# A nanobody against MacB, step by step

Target, the macrolide export ATP-binding/permease protein MacB: MEHLIELKDVYKIYQMGDETVHALDGVSLTIDQGEFVAIVGSSGSGKSTAMNIIGCLDVPTTGTYHLGGIDVSTMDDDQQAEIRNKMLGFIFQQYNLIPKLSVLENVELPLLYAGLDAAERRERAMSSLSRVGLRDKCKNLPSQLSGGQQQRVSIARALAGNPSVILADEPTGALDSRTGREVLSFLQKLNREGDTVVLITHDNSIAVRAKRIVRLQDGRIIYDGDARDPRAVVQPEELLGDDESGFDGADAGEGAAV

Starting nanobody: DVQLVESGGGLVQPGGSLRLSCAASGFTISTYDMGWFRQAPGKEREFIGAIFGGGIPGYYAVSEKGRFTISRDNSKNTLYLQMNSLRPEDTAVYYCAASDRPPKIPSSTAEYDYWGQGTLVTVSS

Co-folded model of the target and the binder:
Amino acid sequence: MEHLIELKDVYKIYQMGDETVHALDGVSLTIDQGEFVAIVGSSGSGKSTAMNIIGCLDVPTTGTYHLGGIDVSTMDDDQQAEIRNKMLGFIFQQYNLIPKLSVLENVELPLLYAGLDAAERRERAMSSLSRVGLRDKCKNLPSQLSGGQQQRVSIARALAGNPSVILADEPTGALDSRTGREVLSFLQKLNREGDTVVLITHDNSIAVRAKRIVRLQDGRIIYDGDARDPRAVVQPEELLGDDESGFDGADAGEGAAV
Amino acid sequence: DVQLVESGGGLVQPGGSLRLSCAASGFTISTYDMGWFRQAPGKEREFIGAIFGGGIPGYYAVSEKGRFTISRDNSKNTLYLQMNSLRPEDTAVYYCAASDRPPKIPSSTAEYDYWGQGTLVTVSS
């Protein structure tokens, strides 16, 4: 089976005045269909840069990226936009709902670019809203919803296009812990139903809800393995002390390098 | 009765160009996601590129470093593969494929329900 996501020796280098910053410094990573992977790191680790590259919002400086076997590194901006619309579903911390559009209209946005007629777009969007339990809110504006409901709308929007990958960038960062756990449970449910989910977070308590953890530090993968391995995460601060040594899982330093 | 028929293959010298055609019948090409694949002797079937239903024709880059371009003509219900700067290594049987659902992994042959019989391209001096 072809890998769904394949990064090979990916660098992302920014020139910031006289300084050169290696936001990604030799990242190689494969993700297969049906996986649930958390990409984890602190500020400055490269996780946002990795998200942007995987999300086809930015290109590597060097190295290669294949999505579904398509070499995205060789595409122009219009081609990348088409790939984003057809293959990727995005869930953002800030929801990024258009305030002047209804819930239904927000969920329909990805379908406008798919060339579907209005009746088909509406039907798919309503089906996606039913999946997140918000069909009855389809005429509401985002301002009339709780943060948890707004995130469910953003999930429905991400699902509407039937993407190959669901990318969730800090999806609970604007939510209280109970509502955040409900959103995470829904992402786990999507994965059990066969969807591929890539979760980006700085929070170990969120990362452990995935099946696989890929940990970044200074633009490099320092752990890639089963989320249930005690070496995959630092223990949650609320329950135990902050212990960065738990970050160093079995083979993580060496496996992540290759 | 869905059917795909490739044509346009043949013998061409290195550096030359060919345009392959995939004529579709039994469905409307603009509503299906389609791909081009090739199989060299003794090798596995290799993905070249795909084009999504409803999308702008020719916007999926093929993996061959910009030498190949995929497009379609909805009025003729035909998919095309334009191949430039051909090399002996491009010698293969070329296949088009179609799916009535978006392929999750466009490069996977398992994602496509309908296949043509192929057209042979030989690149030799």
């Amino acid at each position: 089976m072809e890998h769904l996501i394949e990064l090979k020796d990916v660098y992302k280098i920014y020139q910031m005045g006289d300084e050169t910053v290696h936001a990604l410094d030799g990242v190689s990573l494969t993700i297969d269909q049906g996986e649930f992977v958390a990409i984890v790191g602190s500020s400055g680790s490269g996780k946002s840069t990795a998200m942007n590259i995987i999300g086809c919002l930015d290109v590597p400086t060097t190295g290669t990226y294949h999505l579904g076997g398509i070499d995205v590194s060789t595409m122009d901006d219009d081609q990348q936009a088409e790939i984003r619309n057809k293959m990727l579903g995005f869930i953002f911390q800030q929801y990024n709902l258009i305030p002047k559009l209804s819930v239904l209209e927000n969920v329909e946005l990805p379908l406008l670019y798919a060339g579907l007629d209005a009746a088909e777009r509406r039907e798919r969007a309503m089906s996606s809203l039913s999946r997140v339990g918000l069909r009855d809110k389809c005429k509401n504006l985002p301002s009339q919803l709780s943060g948890g409901q707004q995130q469910r709308v953003s999930i429905a929007r991400a699902l509407a296009g039937n993407p190959s990958v669901i990318l969730a960038d800090e999806p609970t960062g604007a939510l209280d812990s109970r509502t955040g756990r409900e959103v995470l449970s829904f992402l786990q449910k999507l994965n059990r139903e066969g969807d591929t989910v890539v979760l980006i977070t700085h929070d170990n308590s969120i990362a452990v809800r995935a099946k696989r953890i890929v940990r970044l530090q200074d633009g490099r993968i320092i752990y890639d393995g089963d989320a249930r391995d005690p070496r995959a995460v630092v223990q949650p601060e609320e329950l135990l002390g902050d212990d960065e040594s738990g970050f160093d899982g079995a083979d993580a330093g060496e496996g992540a390098a290759v | 009765d869905v059917q795909l028929v490739e044509s346009g293959g043949g013998l061409v010298q290195p550096g030359g160009s060919l345009r392959l055609s995939c004529a579709a019948s039994g469905f409307t090409i603009s509503t299906y996601d389609m791909g081009w694949f090739r199989q060299a002797p003794g090798k596995e079937r290799e993905f070249i590129g795909a084009i999504f239903g409803g999308g702008i024709p020719g916007y999926y880059a093929v993996s061959e470093k910009g030498r190949f371009t995929i497009s379609r003509d909805n009025s003729k219900n035909t998919l095309y593969l334009q191949m430039n700067s051909l090399r002996p290594e491009d010698t293969a049987v070329y296949y088009c494929a179609a799916s009535d659902r978006p392929p999750k992994i466009p490069s996977s042959t398992a994602e496509y329900d309908y296949w043509g019989q192929g057209t042979l391209v030989t690149v030799s001096s």

The site combines MacB loops around Leu4, Gly68 and Ser164 with a helical stretch from Gln79 to Met87. The nanobody's CDR3 lies mainly against the loops, while CDR2 faces the helix. Numbering is sequential along each chain, not by an antibody scheme.

All structures and outcomes here are computed, not measured. Each step makes changes to the reference, the best nanobody so far, and is compared with it.

## CDR3 and the target's loops

What does Gly55→Tyr + Ile105→Phe do? Gly55 has no steady target contact, while Ile105 rests against MacB's Leu4, Gln33 and Gly68. Computed binding goes down sharply, and no reliable pose emerges. A ring may be too bulky at 105, though either change could be responsible.

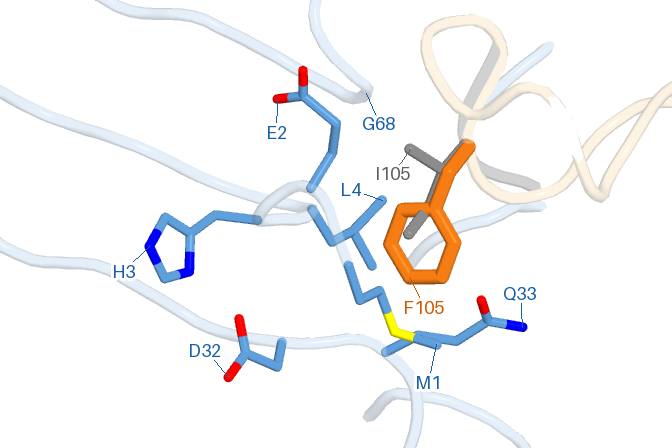
Ile105→Phe overlaid on the reference pose, with the old side chain gray, the new one orange, and MacB residues including Leu4, Gln33 and Gly68 blue. Throughout, dashed lines are the polar contacts of just the one model drawn; the discussion ignores those that don't recur across predictions.

How does Pro102→Gly + Glu111→Arg fare? The original residues only graze MacB's Asn162 and Gln33, respectively. The pair badly underperforms in silico and cannot be placed with confidence. Such faint contacts do not explain this; losing proline's stiffness or reversing a charge may reshape CDR3.

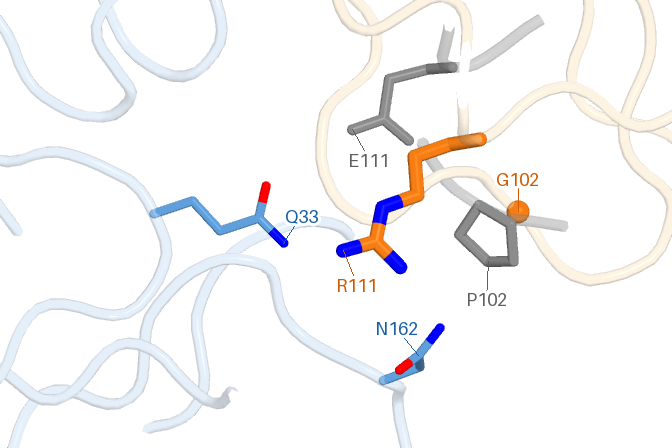
Pro102→Gly + Glu111→Arg, with MacB's Gln33 and Asn162.

What follows from Ile105→Tyr + Ser107→His? Ile105 sits by MacB's Leu4, while Ser107 hydrogen-bonds to the target's Gly68 backbone and touches its Gly69. The predicted effect is strongly negative, leaving the pose uncertain. One or both rings may crowd this close approach between backbones.

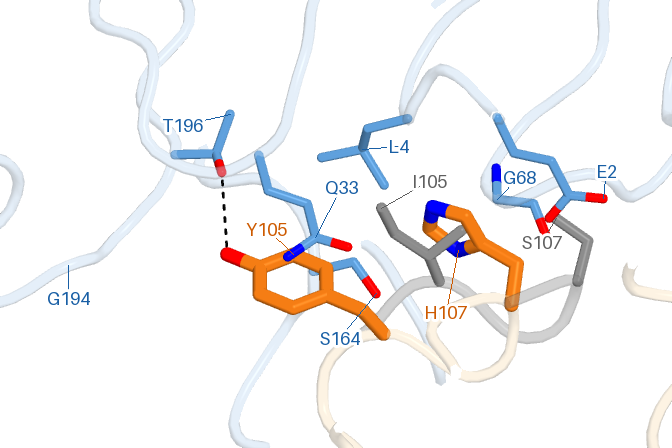
Ile105→Tyr + Ser107→His, with MacB's Glu2, Leu4, Gln33 and Gly68.

What about Lys104→Tyr alone? The lysine forms a salt bridge with MacB's Asp195, and both lies against the target's Ser164 and makes a backbone hydrogen bond to it. Predicted affinity decreases greatly, with no dependable pose. Tyrosine cannot supply the positive charge, a likely cause, although its shape may also matter.

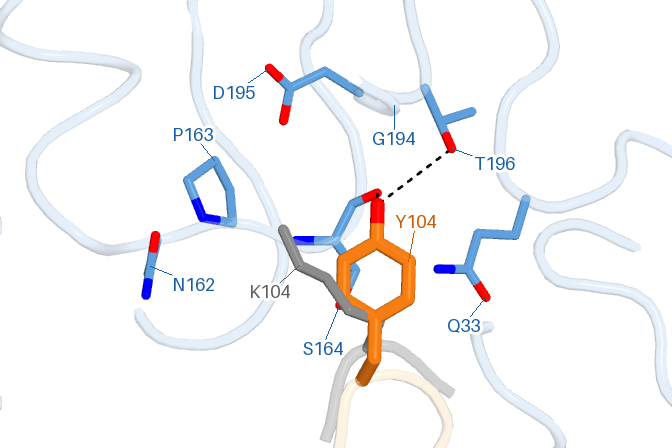
Lys104→Tyr, with MacB's Ser164 and Asp195.

Where does Lys104→Glu + Ile105→Tyr lead? These positions meet MacB around Asp195 and Leu4, respectively. The pair is predicted to destabilize the complex severely, and no clear arrangement appears. Glutamate would plausibly repel the target's aspartate, but its effect cannot be separated from the tyrosine's.

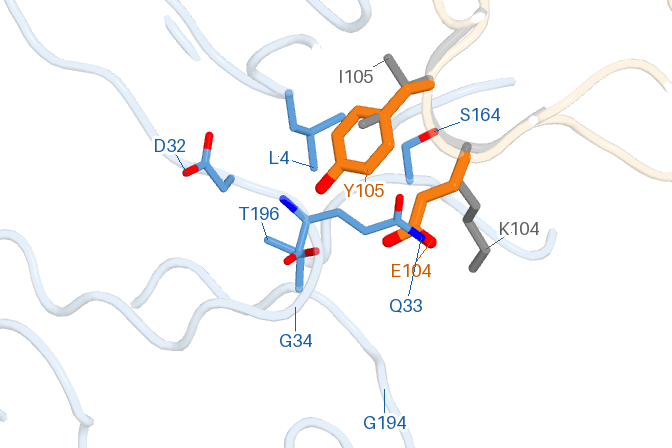
Lys104→Glu + Ile105→Tyr overlaid on the reference pose, with MacB's Leu4, Gln33 and Ser164.

What happens with Pro106→Tyr? The proline nestles against MacB's Gly68, Ile70 and Met87. Computed binding goes up, and this variant replaces the starting design as the reference. Tyr106 keeps the Ile70 and Met87 contacts and adds a backbone-to-backbone hydrogen bond with Gly68. Elsewhere, the nanobody's Asp33 gains a salt bridge to MacB's Lys86. Proline has no backbone NH to donate, so the benefit may come partly from supplying one.

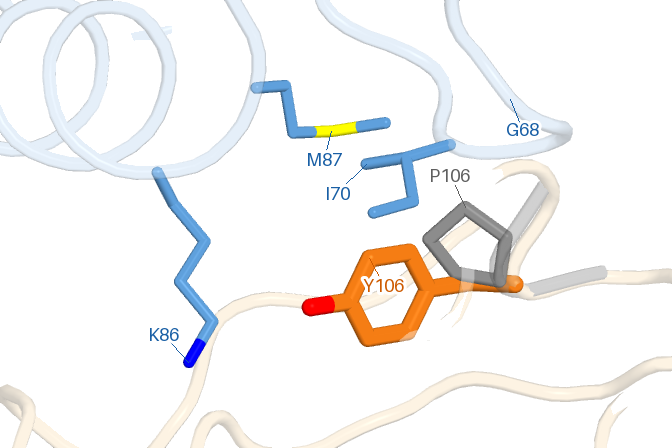
Pro106→Tyr, with MacB's Gly68, Ile70, Lys86 and Met87.

## The helix face and the rim

Does Gly55→Asn matter? This CDR2 glycine has no lasting partner on MacB. Predicted affinity stays about level, and the change is not kept. Asparagine finds no partner either, which probably explains the result.

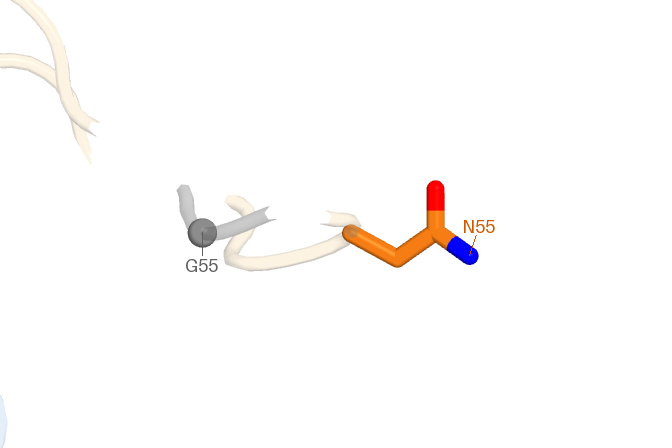
Gly55→Asn, with the reference laid onto the new pose and no MacB residue close enough to draw.

How does Phe52→Leu compare? In the reference, the ring presses against MacB's Ile70, Glu82, Ile83 and Lys86. The variant underperforms in silico. Leucine retains the helix contacts but loses Ile70. The nanobody's Pro102 now meets the target's Lys86, while its Ser107 leaves the target's Gly69. Phenylalanine seems better able to span the gap from helix to loop.

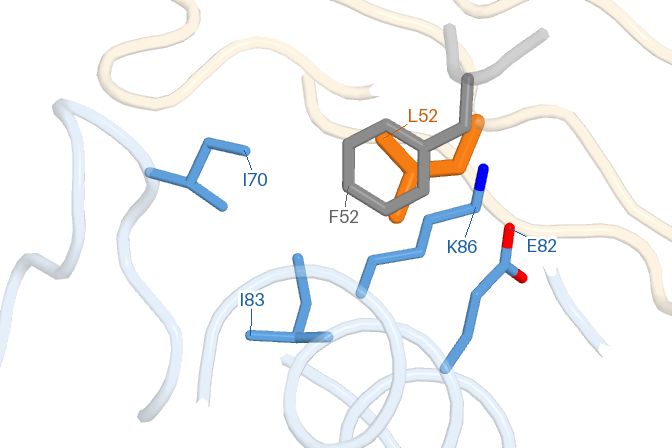
Phe52→Leu, with MacB's Ile70, Glu82, Ile83 and Lys86.

What comes of Arg101→Asp? This CDR3 arginine makes no persistent contact with MacB. Computed binding is essentially unchanged, and the reference stands. Aspartate also stays clear of the target, suggesting that charge here matters little.

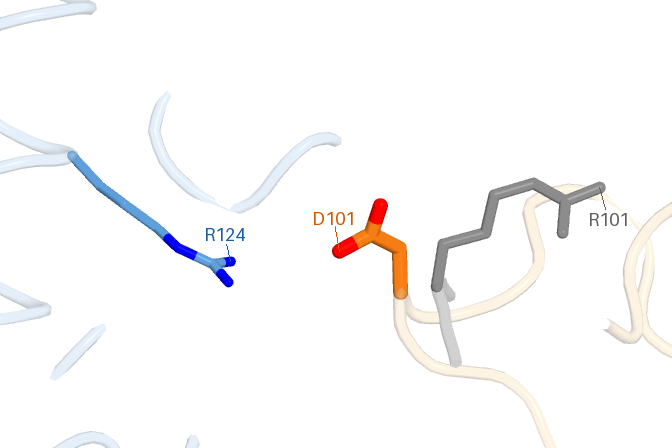
Arg101→Asp, with MacB's Arg124.

And Gly55→His + Ser107→Gln? Gly55 is unengaged, whereas Ser107 now hydrogen-bonds to MacB's Glu2, pairs backbones with its Gly68 and touches its Gly69. The predicted effect is negative. His55 finds no steady contact, and Gln107 leans on Glu2 and Gly69 without the serine's hydrogen bonds. The nanobody's Phe52 also loses touch with MacB's Glu82. The missing bonds make glutamine the likelier cause, though it is not tried alone.

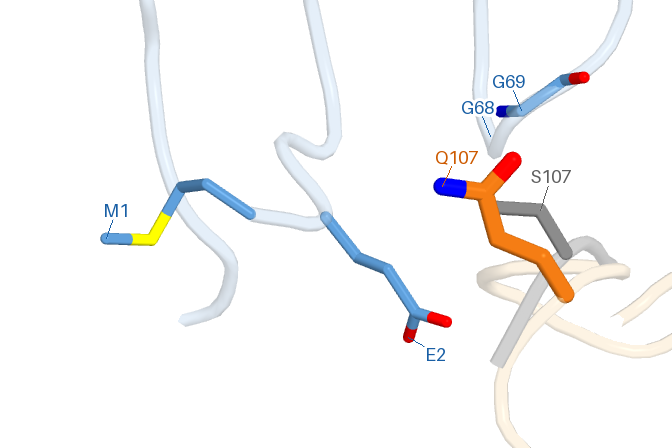
Ser107→Gln, with MacB's Glu2, Gly68 and Gly69.

## CDR2 and CDR3 across the site

What is the effect of Ser108→Tyr + Glu111→Lys? The old residues merely brush MacB's Glu2 and Gln33, respectively. Predicted affinity decreases steeply, and the pose is unresolved. The contacts offer little explanation. Both variants with a positive residue at 111 fare poorly, hinting that glutamate supports CDR3, but each carries another change.

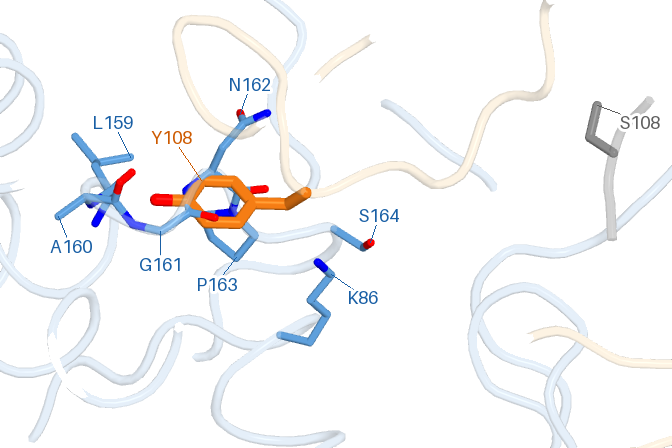
Ser108→Tyr overlaid on the reference pose, with MacB's Lys86 and Leu159 through Ser164.

What does Ile56→Ala + Ile105→Leu bring? Ile56 only skims MacB's Glu82, and Ile105 lies against the target's Leu4 and Gly68. The pair outperforms the reference in silico by a wide margin, and both changes are carried forward. Ala56 has no steady contact, while Leu105 keeps the isoleucine's partners and adds MacB's Glu2.

New hydrogen bonds also link the nanobody's Tyr59, Tyr60 and Ala61 to MacB's Glu82, Asp71 and His66, respectively, although the nanobody's Ser107 comes away from the target's Gly69. Leucine's different branching, the smaller residue at 56, or both may let the framework settle closer.

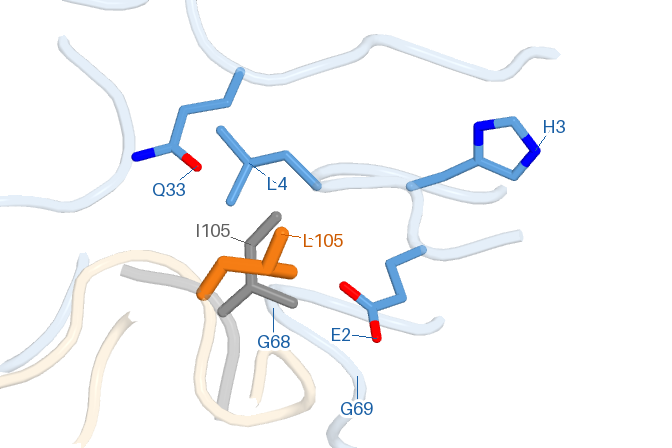
Ile105→Leu, with MacB's Glu2, Leu4 and Gly68.

How does Leu105→Gly play out? The leucine fits against MacB's Glu2, Leu4 and Gly68. Computed binding goes down, so leucine stays. Glycine makes only glancing contact with the target's Leu4, Gly68 and Ser164. The nanobody's Lys104 gains contact with MacB's Gln33 and a hydrogen bond to its Pro163 backbone, and the nanobody's Ser107 adds one to the Gly68 backbone. These apparently cannot replace the lost hydrophobic packing.

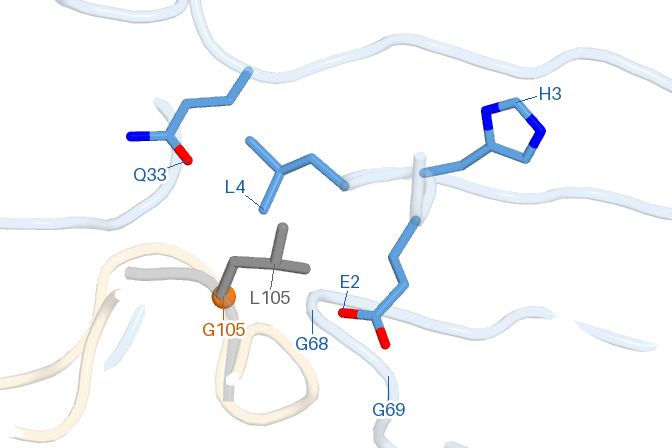
Leu105→Gly, with MacB's Glu2, Leu4, Gln33 and Gly68.

What results from Phe52→Asp + Pro103→Tyr? Phe52 covers MacB's Ile70, Glu82, Ile83 and Lys86, while Pro103 scarcely reaches the target's Ser164. The pair is predicted to destabilize the complex greatly, with no trustworthy pose. Aspartate would put a negative charge beside hydrophobic residues and a glutamate, probably a poor match, but losing the proline could also disturb CDR3.

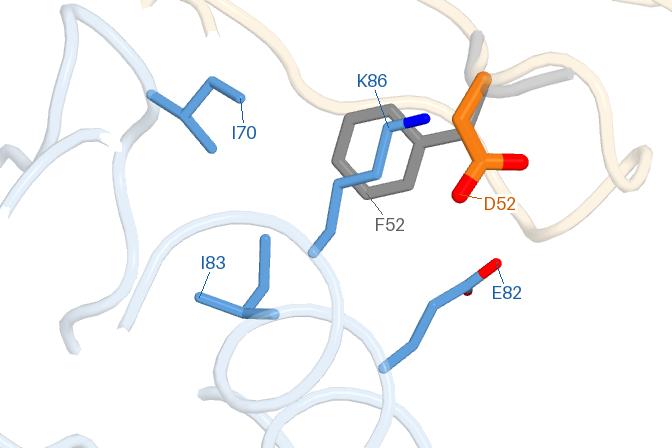
Phe52→Asp overlaid on the reference pose, with MacB's Ile70, Glu82, Ile83 and Lys86.

## The whole interface

The best design carries Ile56→Ala + Ile105→Leu + Pro106→Tyr. It far outperforms the start in silico, and its interface is confidently predicted.

Its sequence: DVQLVESGGGLVQPGGSLRLSCAASGFTISTYDMGWFRQAPGKEREFIGAIFGGGAPGYYAVSEKGRFTISRDNSKNTLYLQMNSLRPEDTAVYYCAASDRPPKLYSSTAEYDYWGQGTLVTVSS

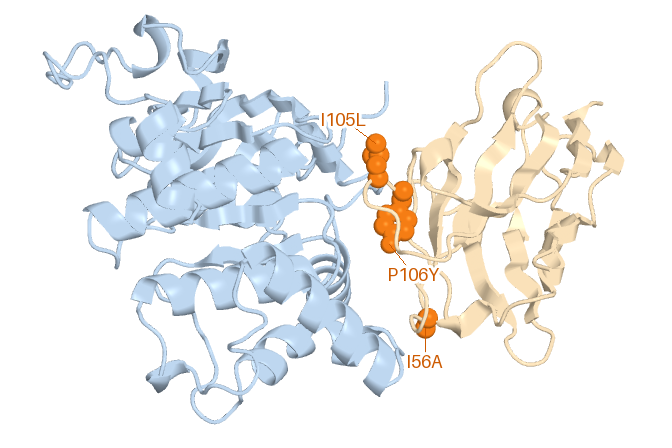
The final complex, with MacB pale blue, the nanobody pale orange and the side chains that differ from the start as orange spheres.

The predictions favor a closely fitted CDR3 stretch from 104 to 107. That means a positive lysine at 104 for MacB's Asp195, an aliphatic residue such as leucine at 105 for its Leu4, and tyrosine at 106 over its Ile70 and Met87. A small serine suits 107, whose backbone, like that of 106, bonds to the target's Gly68.

Along the helix, they favor aromatic Phe52, with the nanobody's acidic Asp33 facing MacB's Lys86 and its Tyr59 bonding to MacB's Glu82. Framework residues Phe47, Tyr60, Ala61 and Ser63 extend the interface along the target's His66 to Asp71 segment. Alanine at 56 is supported only in company with Leu105.

The predictions argue against tyrosine at 104, glycine at 105 and giving up the ring at 52. On the weaker evidence of paired changes, they also discourage rings at 105, larger residues at 107 and a positive charge at 111.